# Side-chain swaps in a nanobody against a LytTR family regulator

The target is a LytTR family transcriptional regulator from *Absicoccus porci*.

Target sequence: MKVVYEQVHEMEEESAYIRAVEKTSTIQSAIDLLKSGDGVIWCRHQNKIIRIPMHQIYYVESVDKHTYVYLMNTWYETKHRLYELENVLDPLFARCSKAMIINLRKVKQVQYEMGGRMRAELFNGEEVIISRSYVKEIKRRLDL

Starting nanobody, numbered sequentially along the chain: EVQLVESGGGLVQAGGSLRLSCVASGITLSKYHAAWYRQPPGNERDWVATIRLDDTMYADSVKGRFTVSRDNAKNTLYLQMNSLEPEDTATYYCWDRANEIWGQGTLVTVSS

The two are predicted to dock like this:
């Protein structure tokens, strides 16, 4: 597919125009990314409530009734429960265990382990476990 | 087999210090997220401190008094506890993110 980028000075609303013989799965994925916009999760930092863009999130974890949002090398707490975040986070987030949601965009590589688990290496070098009962869905999402 | 074994707990007077150790076997602590939790008698388990990559984070109740650190050569996580208060009395647990396991715990008792 031929792709052209043109920087413009000002527009009321930026747009994308796609012409193709058919809408392939690749084209649909590109459309979904363009339509998703910049979702955010509100988090706490000290005495402030801050806006965290979803695309910066590596994973989200529930620990002892607290929910933490992890970025590349820092983290924040959110008041949202993990189950609420499953409904709010965009489709490229997936539950990987009882206590964790992973951003599939941040998965660099995976390795199968004994016992049916997968180990995911993230782009920041961190490793997380995909529990056995979540492996099938994550494999499907990663097209493995 | 993956195991975490805590040690270093005991009885200490208020104002005193202890250093807890958590020795890991069957895993390598250098690449990932590890934490300390504590369970006061008759209460729920509370988060204490986390070391993630090169970042550390502390619960407000222990900030400035406790320090988490890691010795990758010994595959050991440490919790240095200073200026201990009776409210710090608890069983302290080590937690490993990558394998989702707890240690058995080590009891810390702080007397008045």
């Amino acid at each position: 597919m031929k792709v052209v980028y043109e920087q413009v000075h000002e527009m009321e609303e930026e747009s994308a125009y796609i012409r193709a013989v058919e809408k392939t799965s690749t084209i649909q994925s590109a459309i979904d990314l363009l339509k998703s916009g910049d979702g955010v999760i509100w988090c706490r930092h000290q005495n402030k409530i801050i806006r965290i863009p979803m695309h910066q999130i590596y994973y989200v974890e529930s620990v002892d009734k607290h929910t933490y949002v992890y970025l590349m090398n820092t983290w924040y707490e959110t008041k949202h429960r993990l189950y609420e975040l499953e409904n709010v986070l965009d489709p490229l987030f997936a539950r990987c265990s009882k206590a964790m949601i992973i951003n599939l965009r941040k998965v660099k590589q995976v390795q199968y382990e004994m016992g049916g688990r997968m180990r995911a290496e993230l782009f920041n070098g961190e490793e997380v476990i995909i529990s056995r009962s979540y492996v099938k869905e994550i494999k499907r999402r990663l097209d493995l | 087999e993956v195991q975490l074994v805590e040690s270093g707990g005991g009885l200490v007077q208020a104002g005193g210090s202890l250093r807890l150790s958590c020795v890991a076997s069957g895993i390598t602590l250098s690449k990932y997220h590890a934490a300390w939790y504590r369970q006061p008698p008759g209460n729920e388990r509370d988060w204490v401190a986390t070391i993630r990559l090169d970042d550390t984070m502390y619960a407000d109740s222990v900030k400035g008094r406790f320090t988490v650190s890691r010795d990758n050569a010994k595959n050991t996580l440490y919790l240095q506890m200073n200026s201990l208060e009776p409210e710090d009395t608890a069983t302290y647990y080590c937690w490993d993110r990558a394998n989702e396991i707890w240690g058995q715990g080590t009891l810390v008792t702080v007397s008045s």

All structures and changes in binding described here are computed predictions rather than measurements.

## CDR1 and CDR2 beside target E126 and E127

The first round makes R52M in the binder's CDR2. The arginine forms a salt bridge with target E126, lies against Y70, and hydrogen-bonds to Y59 and the backbone of L71 and T74. Following R52M, the nanobody is predicted to bind more weakly, so the starting design remains the reference, the best design so far. The variant has no reliable placement on the target. Methionine is long and flexible, but probably cannot replace the arginine's polar bonds.

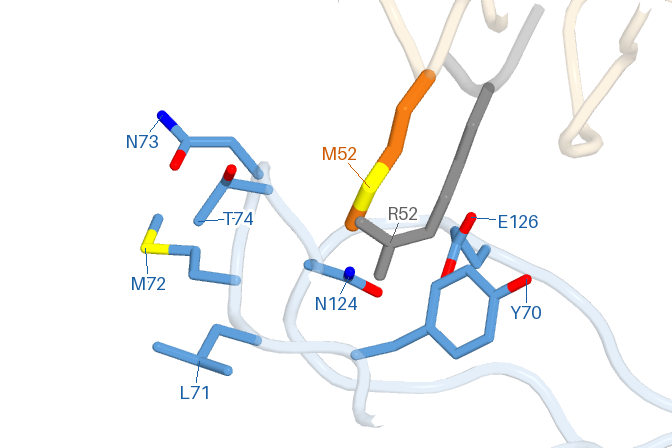
R52M, with the old side chain in gray, the new in orange, and target residues including Y70, L71, T74 and E126 in blue. Only one of the repeated predictions is pictured each time, with dashes for its possible hydrogen bonds; only those that persist from model to model count as bonds in the text.

The next round replaces the same arginine, with the same partners, through R52L. The effect is to lower predicted affinity. No dependable complex emerges, and since leucine also lacks a side-chain hydrogen-bond donor, hydrophobic bulk alone seems insufficient here.

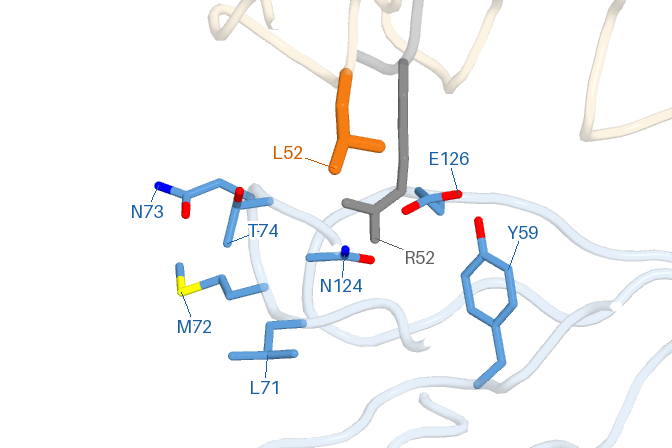
R52L beside target Y59, L71, T74 and E126.

In CDR1, K31Y replaces a lysine that forms a salt bridge with target E127. Modelling suggests that the binder loses affinity. Its position on the target becomes uncertain, but removing a positive charge beside a glutamate is a plausible cause.

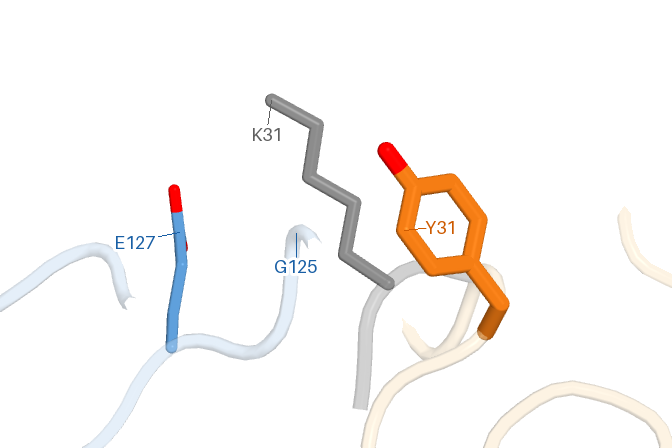
K31Y laid onto the earlier design's pose, with target G125 and E127.

R52M is then paired with A98Q in CDR3, where the alanine only grazes target R119, E127 and I129. Following these swaps, modelled binding is weaker. The new contacts cannot be read with confidence. R52M was already unfavorable alone and could explain the loss, leaving the glutamine's effect unknown.

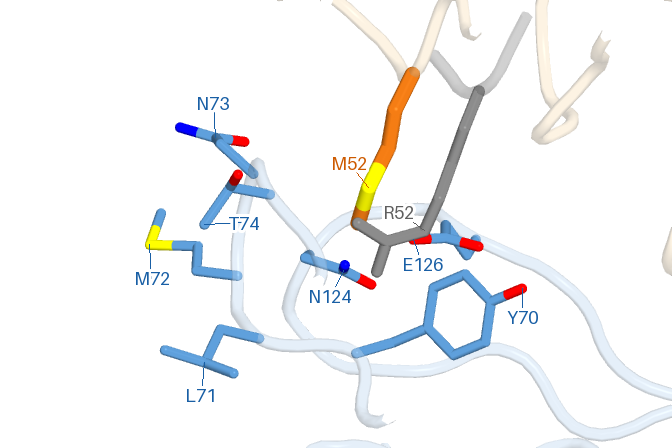
The R52M swap of this pair, near target Y70, L71, T74 and E126.

Another pair, R52N and E100M, changes both the arginine facing target E126 and a CDR3 glutamate that hydrogen-bonds to target S97. Together they lower computed affinity, and the binder has no well-defined placement. Asparagine may be too short to reach the arginine's partners, and methionine is a poor hydrogen-bond acceptor, but the effects cannot be separated.

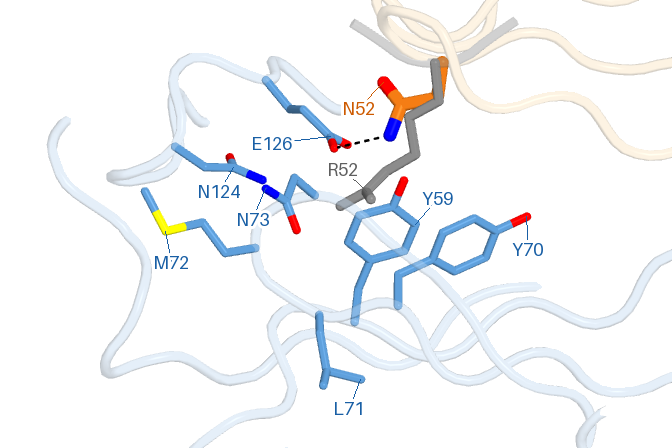
R52N among target Y59, Y70, L71 and E126.

R52Y puts an aromatic ring in place of the arginine that links target Y59, E126 and the L71 to T74 loop. Modelling suggests that the binder gains affinity, and this variant becomes the reference. The tyrosine rests against target Y70, N73, W75 and E126, and hydrogen-bonds to E126. It probably suits the site by combining a broad surface with a far-reaching donor. Elsewhere, binder Y32 gains a hydrogen bond to the backbone of target N124 and contact with G125 and E126, while binder Y37 leaves target V63 and binder W47 and T50 leave target W75.

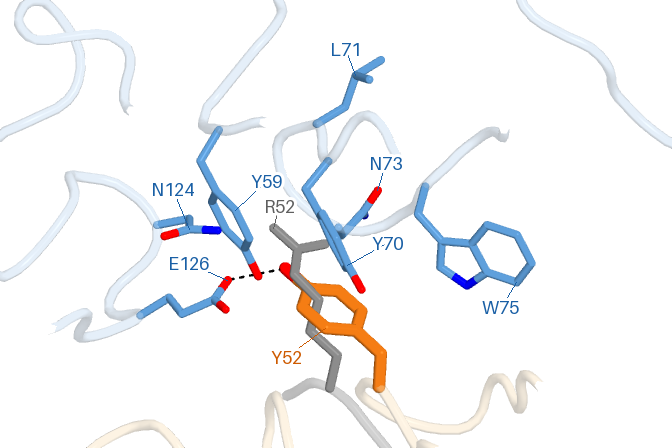
R52Y with target Y70, N73, W75 and E126.

## CDR2 and CDR3 across the target's strands

M57W enlarges a CDR2 methionine that lies across target Y68, Y70 and W75. Following this swap, the nanobody is expected to bind far more weakly than the reference. No trustworthy arrangement is found. A flexible methionine can adapt to these aromatic rings, whereas a rigid indole may be too bulky.

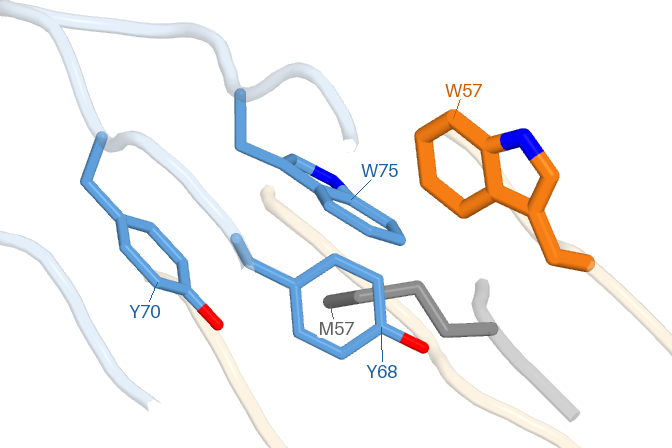
M57W beside target Y68, Y70 and W75.

In CDR3, R97G removes a side chain that forms salt bridges with target E61 and E126, hydrogen-bonds to Y59, and touches Y59 and M100. The result is a large drop in predicted affinity, with no settled binding geometry. Glycine gives up those contacts and also frees the backbone, which may leave the loop poorly organized.

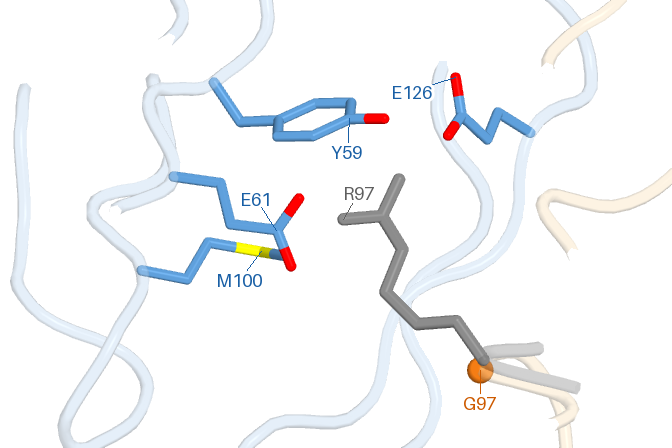
R97G laid onto the earlier design's pose, with target Y59, E61, M100 and E126.

## The target's loops around N73 and N124

The next round combines Y32S with Y52R. Binder Y32 meets the target from N124 to E126, while binder Y52 sits among target Y70, N73, W75 and E126. Modelling suggests a loss of affinity, and the complex is too uncertain to interpret. Restoring arginine undoes the earlier gain and could account for this by itself, although serine probably also forfeits the contacts of the Y32 ring.

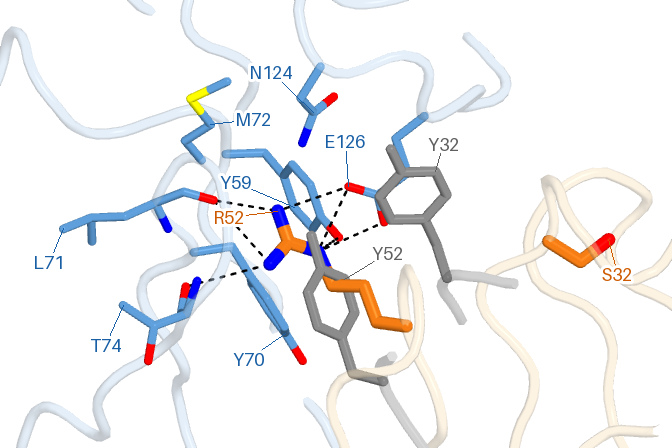
Y52R and Y32S with target Y59, Y70, N124 and E126.

Y52R is next combined with L53F, replacing that same tyrosine and the adjacent leucine, which touches target N73. Following these swaps, the nanobody is predicted to bind more strongly, and both are carried into a new reference. R52 recovers its original polar bonds, and F53 reaches target E126 as well as N73. Among other adjustments, binder H33 gains a hydrogen bond to target Y59 as binder R97 loses its own, and binder Y32 releases the backbone of target N124.

This design differs from the start only by L53F, yet surpasses the R52Y design that had itself surpassed the start. Phenylalanine therefore appears beneficial, perhaps because its ring covers more of the target beside the salt bridge.

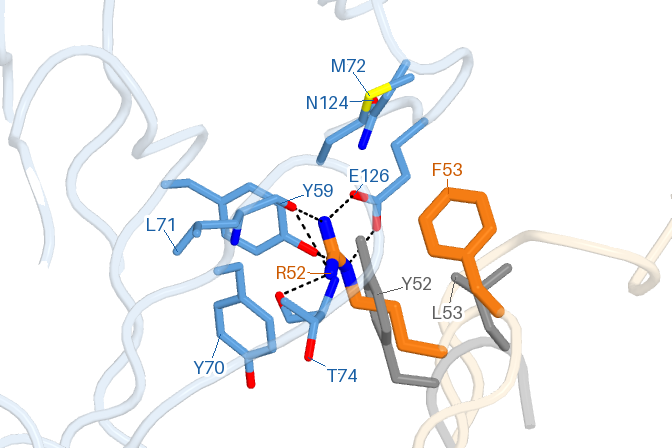
Y52R and L53F with target Y59, Y70, N124 and E126.

## CDR3 opposite target E61 and M100

R97P replaces the CDR3 arginine, which now forms a salt bridge with target E61 and lies against M100 and V128. The swap greatly raises predicted affinity, and the variant becomes the reference. Proline only brushes E61 and M100, so its own contacts do not explain the gain. The binder shifts, however: K31 makes a backbone-to-backbone hydrogen bond with target E127, and Y32 also bonds to that glutamate. Binder W47 loses contact with target V63 and D64, and R52 loses its bond to target Y59. Since glycine fared badly here in an earlier reference, the benefit probably comes from proline's backbone constraint rather than simply from removing arginine.

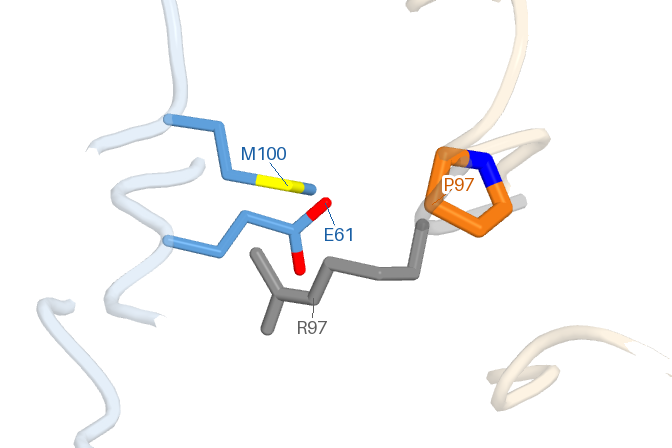
R97P near target E61 and M100, with the old binder laid onto the new pose.

## CDR2 against target Y70 and W75

R52F replaces an arginine that now touches target Y70 and W75 while bonding to E126 and the backbone of L71 and T74. Modelling suggests that the binder loses much of its affinity, and its placement is unresolved. Phenylalanine lacks the hydroxyl with which tyrosine can bond to E126. Although the two rings were tried in different backgrounds, the contrast supports a need for a hydrogen-bond donor.

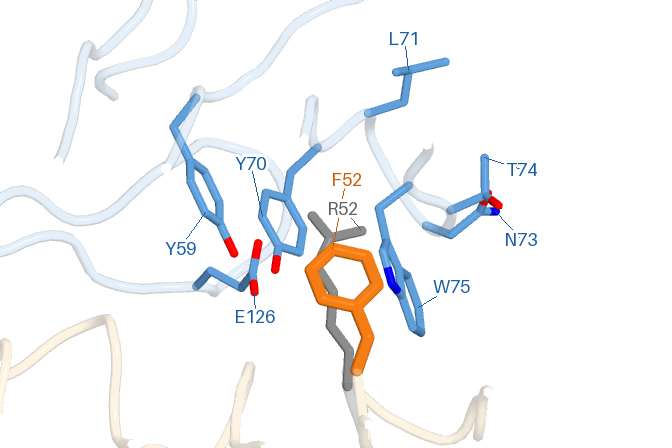
R52F laid onto the earlier design's pose, with target Y59, Y70, W75 and E126.

Nearby, T50W enlarges a CDR2 threonine resting against target W75. Following this swap, computed binding is far weaker. The tryptophan still meets W75, but binder H33 loses its hydrogen bond and packing with target Y59, and framework R45 no longer lies against target D64. Contacts appear between binder G26 and target R119, R52 and target Y59, and A98 and target I129. The larger ring may push the interface into a poorer overall fit despite these additions.

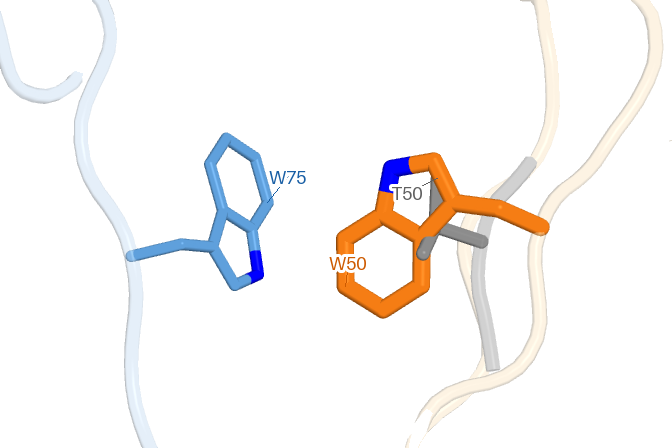
T50W beside target W75.

## The binder's loops at target E127, N73 and R117

K31I changes the CDR1 lysine that lies along target E127 and pairs with its backbone. This sharply lowers predicted affinity, and no convincing complex is obtained. A backbone bond does not require lysine, but a branched, nonpolar side chain may fit poorly beside the glutamate.

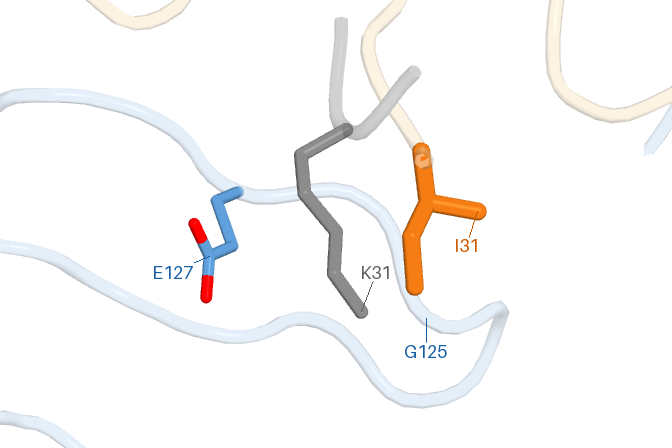
K31I with target G125 and E127.

Y32L alters the neighbouring tyrosine, which both touches and hydrogen-bonds to target E127. Modelling suggests a large loss of affinity. The new contacts are uncertain, but leucine offers neither a flat ring nor a hydroxyl, and either absence could matter.

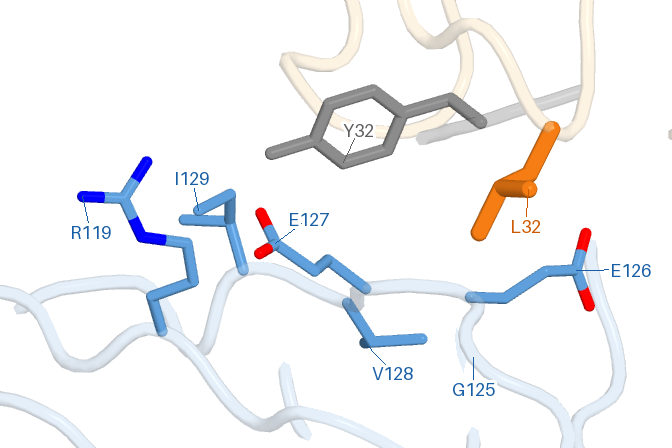
Y32L laid onto the earlier design's pose, with target R119 and G125 to I129.

In CDR2, D55N exchanges an aspartate lying against target W75 for its neutral amide. Following D55N, the nanobody is predicted to bind more strongly, and the swap joins the reference. Asparagine keeps the W75 contact and adds a hydrogen bond to the backbone of target N73. Binder R52 also touches N73 and regains its bond to target Y59, while R45 loses its packing against target D64. The amide can donate a hydrogen bond where the carboxylate cannot, a likely advantage at almost no change in size.

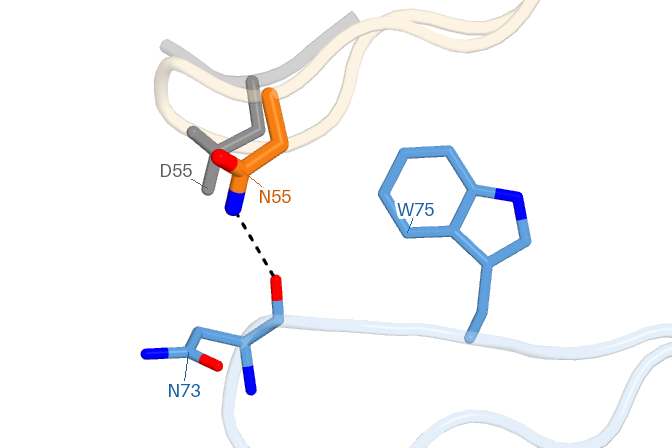
D55N beside target N73 and W75.

P97L and N99I change CDR3 together. The proline makes only glancing contact with target E61 and M100, and the asparagine hydrogen-bonds to target R117. Their joint effect is a steep fall in modelled affinity. L97 reaches target I129, but I99 finds no consistent partner. Binder K31 gains a salt bridge with target E127, while F53 loses contact with target N124 and E100 with target A99. Either a looser loop or the missing bond to R117 could be responsible.

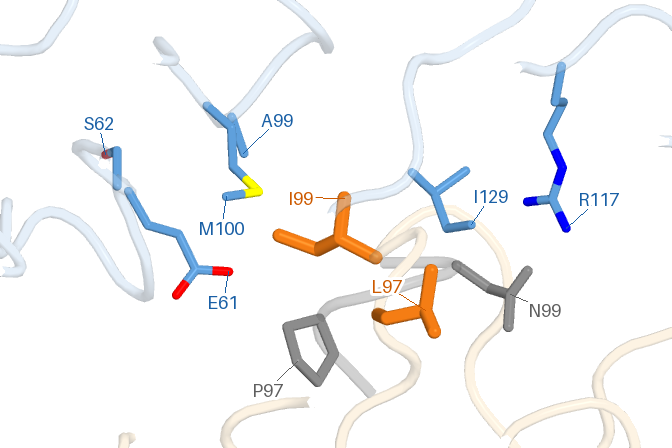
P97L and N99I with target E61, M100, R117 and I129.

K31L returns to the lysine that lies against target E127 and bonds to its backbone. Modelling suggests that the binder loses a great deal of affinity, and it cannot be placed reliably. Together with tyrosine and isoleucine, leucine suggests that uncharged, largely hydrophobic side chains are poor substitutes beside this acidic residue.

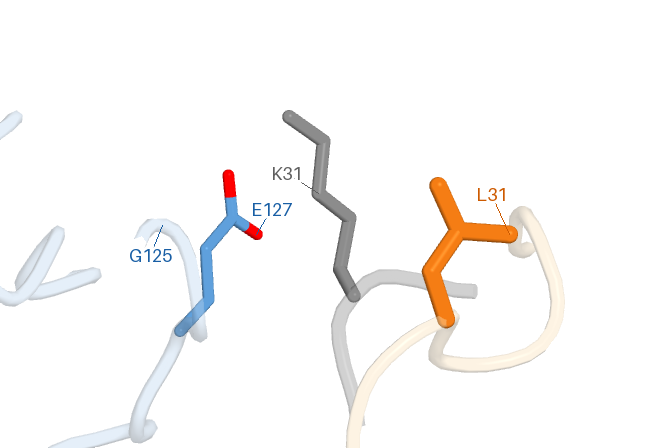
K31L laid onto the earlier design's pose, with target G125 and E127.

## The interface as a whole

The best design overall carries L53F, D55N and R97P, and is predicted to bind far more strongly than the starting nanobody.

Final sequence: EVQLVESGGGLVQAGGSLRLSCVASGITLSKYHAAWYRQPPGNERDWVATIRFDNTMYADSVKGRFTVSRDNAKNTLYLQMNSLEPEDTATYYCWDPANEIWGQGTLVTVSS

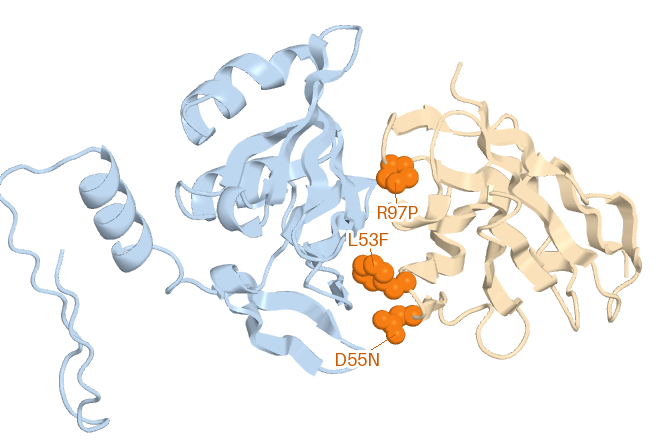
The whole final complex, with the target in pale blue, the binder in pale orange, and side chains that differ from the start as orange spheres.

The predictions favor a CDR2 that combines close packing with hydrogen-bond donors. Binder position 52 appears to need a donor long enough to reach target E126: arginine and tyrosine serve, while methionine, leucine and phenylalanine do not. Phenylalanine is favored at 53, spanning target N73, N124 and E126, and asparagine at 55, bonding to the N73 backbone. Against target W75, threonine at 50 and methionine at 57 are much preferred to tryptophan.

In CDR1, the predictions favor lysine at 31 and tyrosine at 32 along target E127. In CDR3 they favor proline at 97, apparently for loop shape. Binder N99 and E100 bond to target R117 and S97 respectively and seem worth keeping polar, although neither was changed alone. Other modelled contacts remain untested: binder H33 with target Y59, E61 and Y70, binder W95 with target E61 and V63, framework Y37 and W102 with target V63, and the salt bridges from framework E44 and R45 to target K65 and D64.

The changes to avoid, on these predictions, are hydrophobic replacements for the residues facing target E126 and E127, tryptophan's bulk against target W75, and glycine at binder position 97.